# A helical minibinder against a bacterial cyclic nucleotide-binding domain

The surface covered by the binder comprised a largely nonpolar helical face and neighbouring loops bearing arginines. It belonged to a bacterial cyclic nucleotide-binding domain-containing protein, and the 68-residue minibinder lay across it with two helices. All structures and effects described here are model predictions, untested by experiment.

Target sequence: MLMEEIELFKDLSPEFMNEVSSICREESYRKDQILFKRGDIAENLYILVEGCVSLFIRNGGSLNFTLEKPGRVFGWSSLVEPKRYTVTAECYEETKAIRIDTTRLEHVFDKHPREAYRIMKRLAGVVGQRLANCYEENVRSHAEGGKPSYG

Starting binder: MEEELKGFQEFAKEQLKLAKKAGSARELMEILRGVLAAEDELYEIILEEQEKKKKKKKKKKKKKKKKK

Each variant carried swaps in the binder and was compared with the template, the best design up to that point.

## Contacts along both helices

Glutamate in place of Ala12, methionine in place of Leu28 and valine in place of Leu47 yielded a looser predicted binder. No reliable pose emerged, so the cause was uncertain. Ala12 had rested against target Leu131 and Ala132, where a charge could be awkward, while Leu28 had met target Tyr117, Met120 and Lys121, and Leu47 target Ile57.

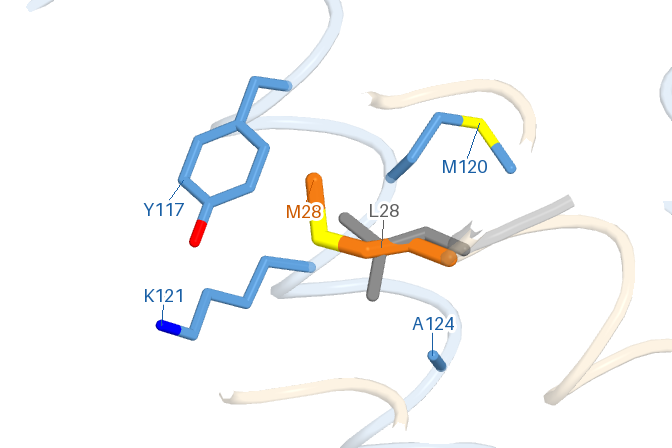
Methionine in place of Leu28, laid onto the earlier pose near target Tyr117, Met120 and Lys121, with the old side chain gray, the new one orange and target residues blue. These views use one predicted model apiece and draw its polar contacts as dashes; the discussion ignores those that don't recur across predictions.

With methionine in place of Gln9 and serine in place of Glu39, predicted binding weakened. This variant also could not be placed with confidence. Methionine could not reproduce Gln9's hydrogen bond to the backbone of target Ala132, nor serine Glu39's salt bridge with target Arg130, and either loss might have mattered.

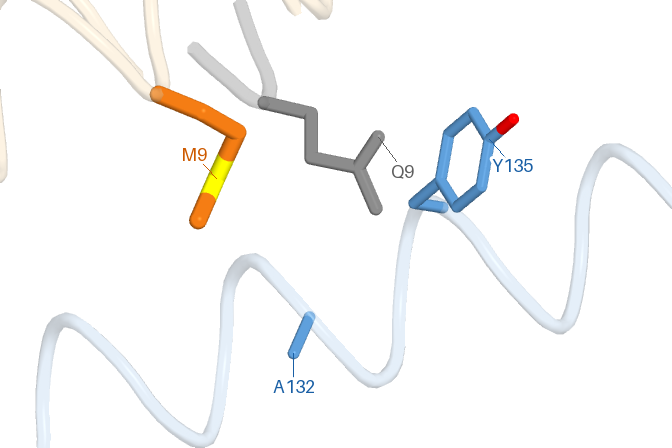
Methionine in place of Gln9, near target Ala132 and Tyr135.

Computed affinity following alanine in place of Lys6, glutamine in place of Met29 and phenylalanine in place of Leu47 was essentially unchanged. Gln29 kept contact with target Met120 and added a hydrogen bond to the target's Leu79 backbone. Ala6 only grazed target Tyr135, and Phe47 exchanged target Ile57 for Arg58, so gains and losses may have cancelled.

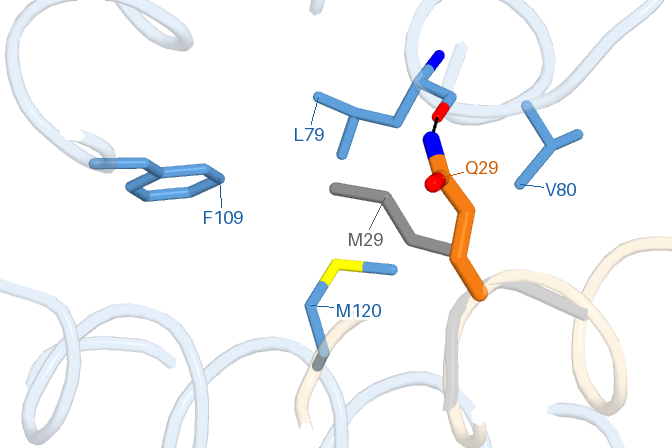
Glutamine in place of Met29, near target Leu79, Val80 and Met120.

When leucine went in place of Val35, glutamine in place of Glu39 and valine in place of Asp40, modelled affinity held steady. Position 35 shifted from target Val127 and Leu131 to Ala124 and Gly128. Positions 39 and 40 traded salt bridges with target Arg130 and Arg38 for packing, suggesting that neither bridge was indispensable.

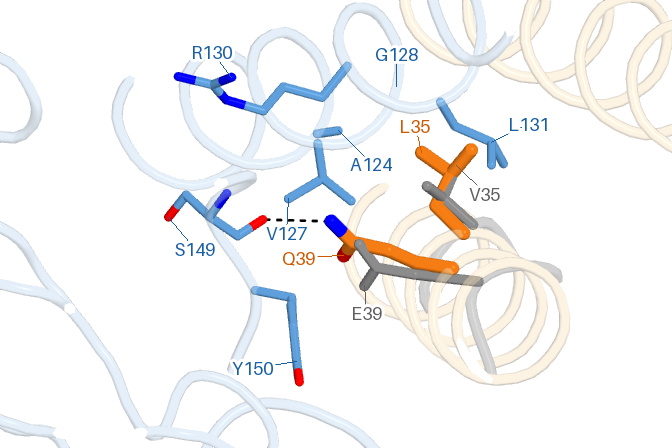
Leucine in place of Val35 and glutamine in place of Glu39, near target Ala124, Gly128, Arg130 and Tyr150.

## The helical face and its adjoining loop

Serine in place of Gln9 and phenylalanine in place of Lys65 yielded a tighter predicted binder, which became the template. Serine preserved the hydrogen bond to target Ala132 with a shorter side chain that no longer packed against Tyr135, and binder Leu5 reached target Asn138. Position 65 had no lasting contact before or after, making serine the likelier, though unproven, contributor.

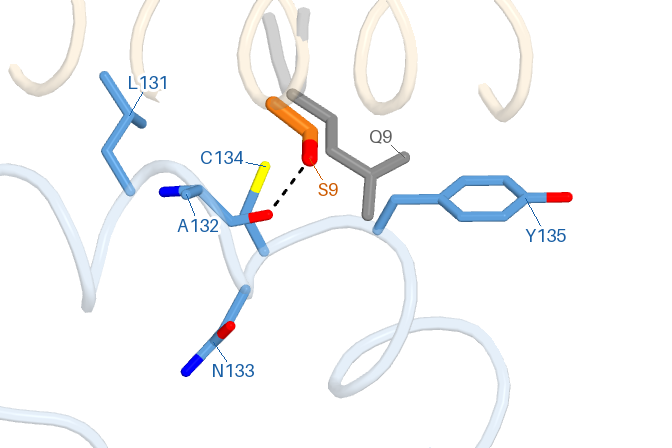
Serine in place of Gln9, near target Ala132 and Tyr135.

With lysine in place of Leu36 and glutamine in place of Lys66, predicted binding improved, and both swaps were kept. Leucine had packed against target Trp76 and Val127, whereas lysine hydrogen-bonded to the backbone of target Ser77, Val80, Pro82 and Arg84. Backbone carbonyls suit a lysine's charged tip, which plausibly explained the gain, as position 66 stayed off the target.

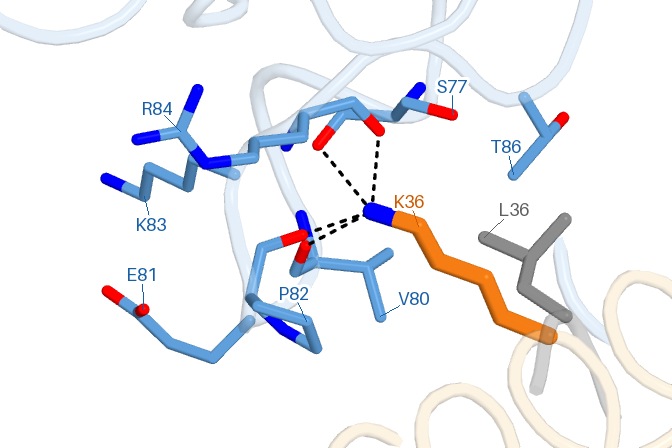
Lysine in place of Leu36, near target Ser77, Val80, Pro82 and Arg84.

Computed affinity following leucine in place of both Ala25 and Val35, with glutamate in place of Lys68, was higher, and this variant became the template. Ala25 had scarcely reached the target, but leucine packed against its nonpolar Ala116 and Met120. Leu35 kept target Val127 and exchanged Leu131 for Gly128, while position 68 made no lasting contact. Binder Lys13 also gained a salt bridge with target Glu136, so credit could not be apportioned.

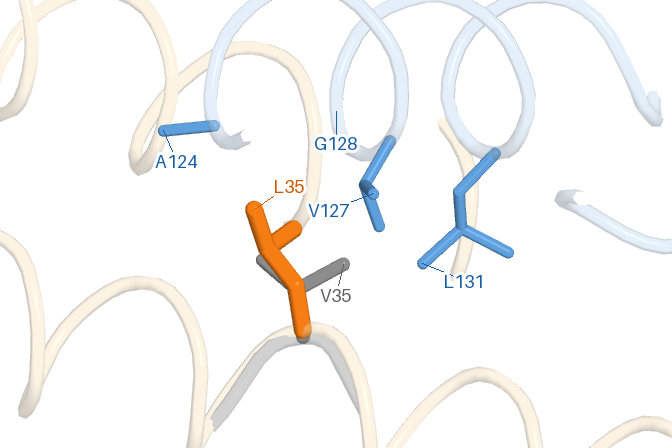
Leucine in place of Val35, near target Val127, Gly128 and Leu131.

## The turn between the helices and the far end of the interface

When methionine went in place of Lys20 and leucine in place of Lys54, modelled affinity stayed level. Position 20 hydrogen-bonded to target Lys121 through its backbone, which either side chain allowed. Removing the positive charge near target Arg58 brought no evident benefit.

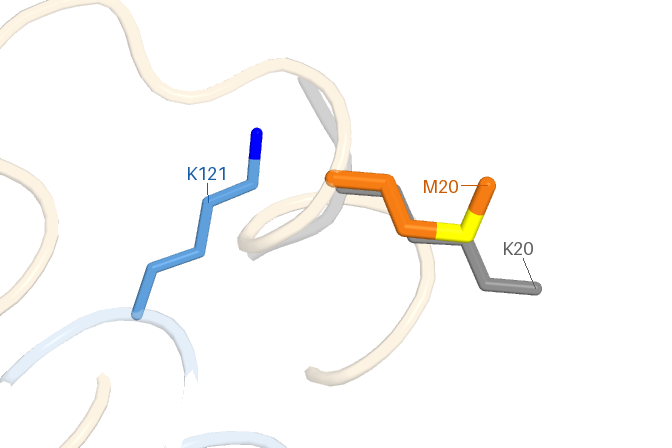
Methionine in place of Lys20, near target Lys121.

Aspartate in place of Tyr43 and lysine in place of Gln50 yielded a much looser predicted binder. Tyrosine had covered target Ile57, Leu63 and Val87; aspartate kept only Ile57 of these, while touching Arg38 and forming a salt bridge with Arg58. Lys50 lost the hydrogen bond to target Ser62. The new ion pair apparently could not repay those losses.

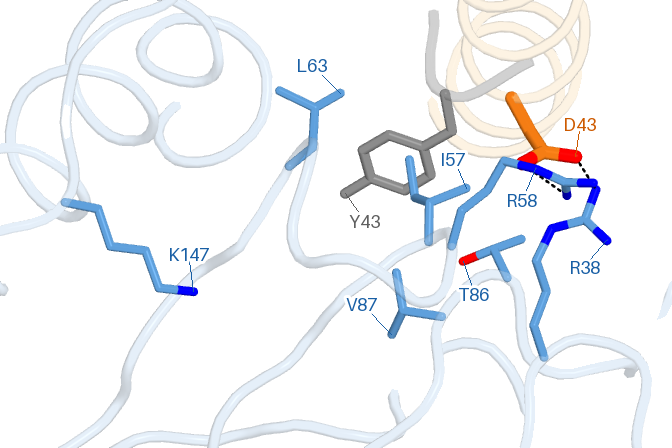
Aspartate in place of Tyr43, near target Arg38, Ile57, Arg58, Leu63 and Val87.

With leucine in place of Ala19, valine in place of Leu28 and glutamine in place of Glu39, predicted binding improved, and all were carried forward. Where alanine had barely reached, Leu19 packed against target Lys121 and Ala124, and the backbones of binder Leu19 and Ala22 gained hydrogen bonds to that lysine. Val28 retained target Tyr117 and Lys121 and added Met120, while position 39 was marginal before and after. The larger and smaller side chains may together have seated the turn more snugly.

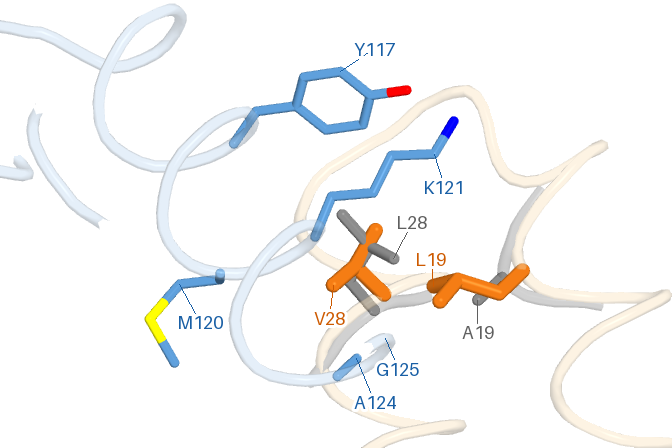
Leucine in place of Ala19 and valine in place of Leu28, near target Tyr117, Met120, Lys121 and Ala124.

Computed affinity following leucine in place of Lys6 and phenylalanine in place of Lys67 was about the same. Leu6 only brushed target Tyr135, against which lysine had packed, and position 67 remained off the interface.

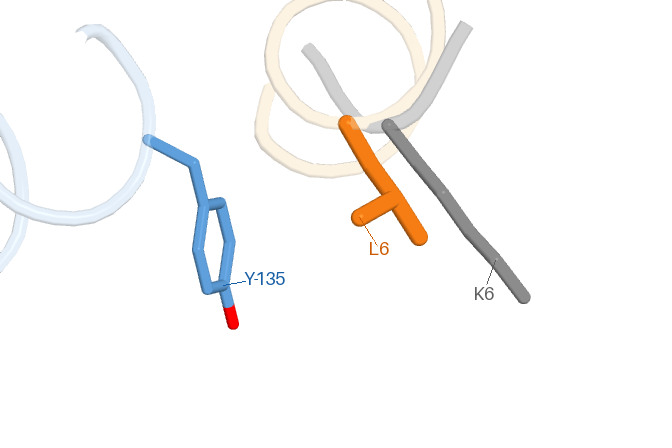
Leucine in place of Lys6, near target Tyr135.

## The centre of the helical face

When alanine went in place of Leu19, histidine in place of Leu25 and lysine in place of Leu35, modelled affinity fell sharply. No dependable pose remained to inspect. The leucines had covered target Ala116, Met120, Lys121, Ala124 and Gly128, and smaller or more polar side chains probably suited that stretch poorly.

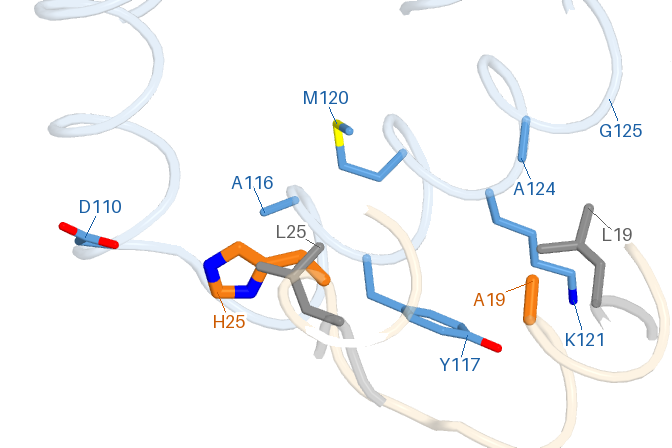
Alanine in place of Leu19 and histidine in place of Leu25, near target Ala116, Met120, Lys121 and Ala124.

Valine in place of Ser9, asparagine in place of Leu32 and isoleucine in place of Leu42 yielded a far looser predicted binder. Asn32 hydrogen-bonded to the target's Met120 backbone but gave up Leu123 and Val127, leaving a polar amide in greasy surroundings. Val9 lost the hydrogen bond to target Ala132, and Ile42 loosened the contact with target Cys134. Any of these could have contributed.

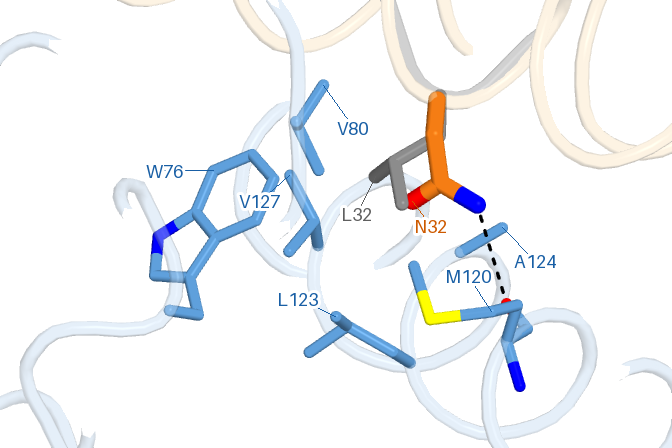
Asparagine in place of Leu32, near target Val80, Met120, Leu123 and Val127.

## The rim and the target's loops

With leucine in place of Lys6, glutamate in place of Gln15 and phenylalanine in place of Lys67, predicted binding held steady. Leu6 this time packed against target Tyr135 as lysine had, and the other two positions lacked stable contacts. Binder Lys36 lost part of its hydrogen bonding without apparent cost.

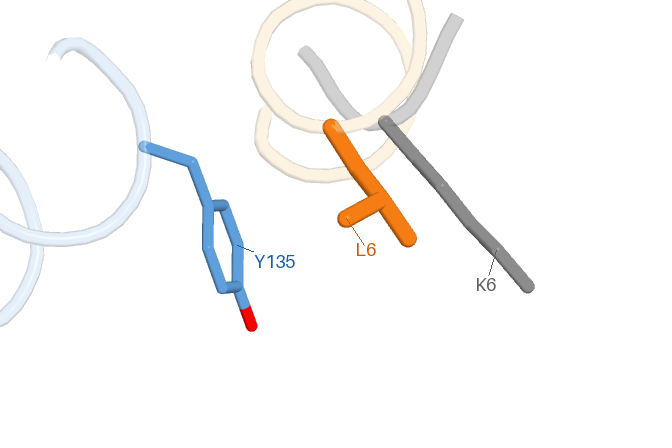
Leucine in place of Lys6, beside target Tyr135.

Computed affinity following alanine in place of Gly23, glutamine in place of Arg33 and serine in place of Asp40 changed little. Gln33 kept target Val80 and replaced packing on Glu81 with a hydrogen bond to its backbone. Position 23 still only skimmed target Tyr117, and losing Asp40's salt bridge with target Arg38 again seemed tolerable.

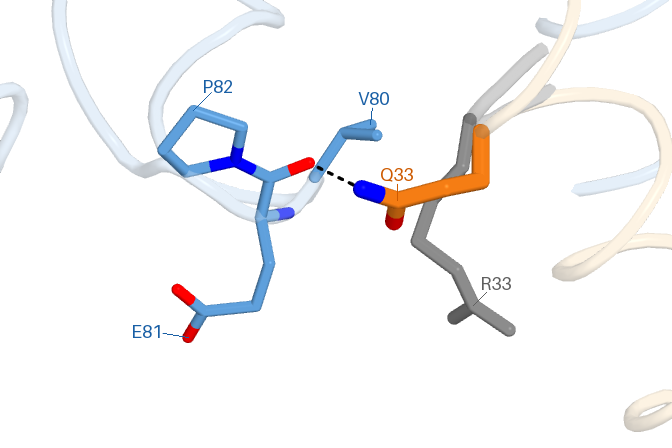
Glutamine in place of Arg33, near target Val80 and Glu81.

When methionine went in place of Ser24 and glutamine in place of Lys36, modelled affinity dropped steeply. Position 24 hardly touched target Tyr117 in either form. Gln36 hydrogen-bonded only to target Ser77, losing lysine's bonds to the backbone of Val80, Pro82 and Arg84. The shorter, neutral side chain was thus the probable cause.

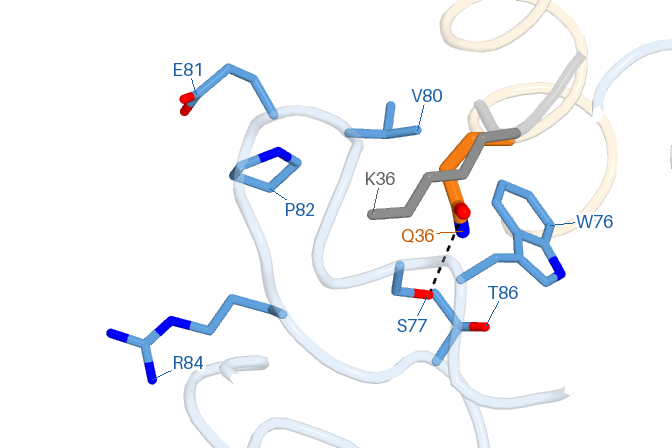
Glutamine in place of Lys36, near target Ser77, Val80, Pro82 and Arg84.

Lysine in place of Leu18 and phenylalanine in place of Lys67 yielded a binder predicted to match the template. Neither position engaged the target steadily before or after.

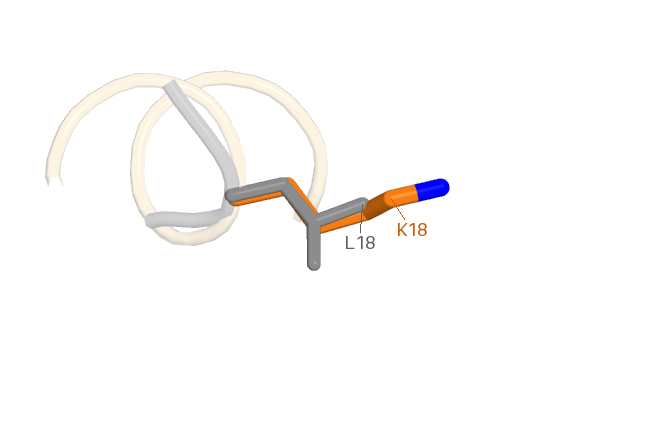
Lysine in place of Leu18, with no target residue close enough to be drawn.

## What the target favors

The best design was the template that introduced Leu19, Val28 and Gln39, and it retained Ser9, Leu25, Leu35, Lys36, Phe65, Gln66 and Glu68. Its modelled interface was confident, and it was predicted to bind far better than the starting binder.

Final binder: MEEELKGFSEFAKEQLKLLKKAGSLREVMEILRGLKAAQDELYEIILEEQEKKKKKKKKKKKKKFQKE

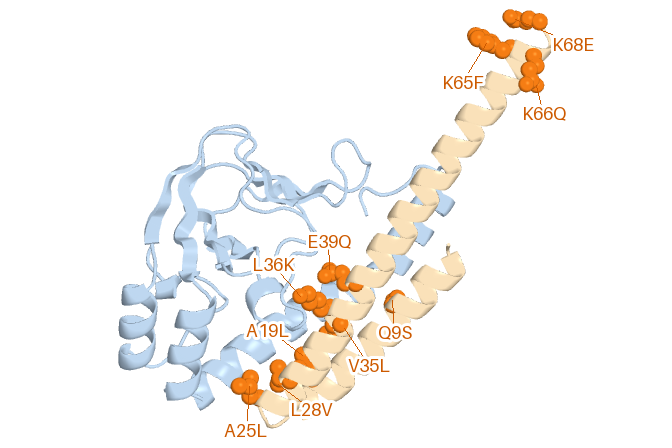
The final complex, with the target pale blue, the binder pale orange and side chains that differ from the start as orange spheres.

Although every variant combined swaps, the predictions favored nonpolar side chains at binder positions 19, 25, 28, 32 and 35, covering the target helix from Ala116 to Gly128. They also favored lysine at 36 for the backbone around target Ser77 to Arg84, a small hydrogen-bond donor at 9 for target Ala132, and tyrosine at 43 over target Ile57, with Gln50 reaching target Ser62. Binder positions 6, 20, 33 and 40 and the tail appeared tolerant. The swaps to avoid, by these predictions, were those that put polar or charged groups on the nonpolar face, traded aromatic packing for a salt bridge, or removed the lysine at 36.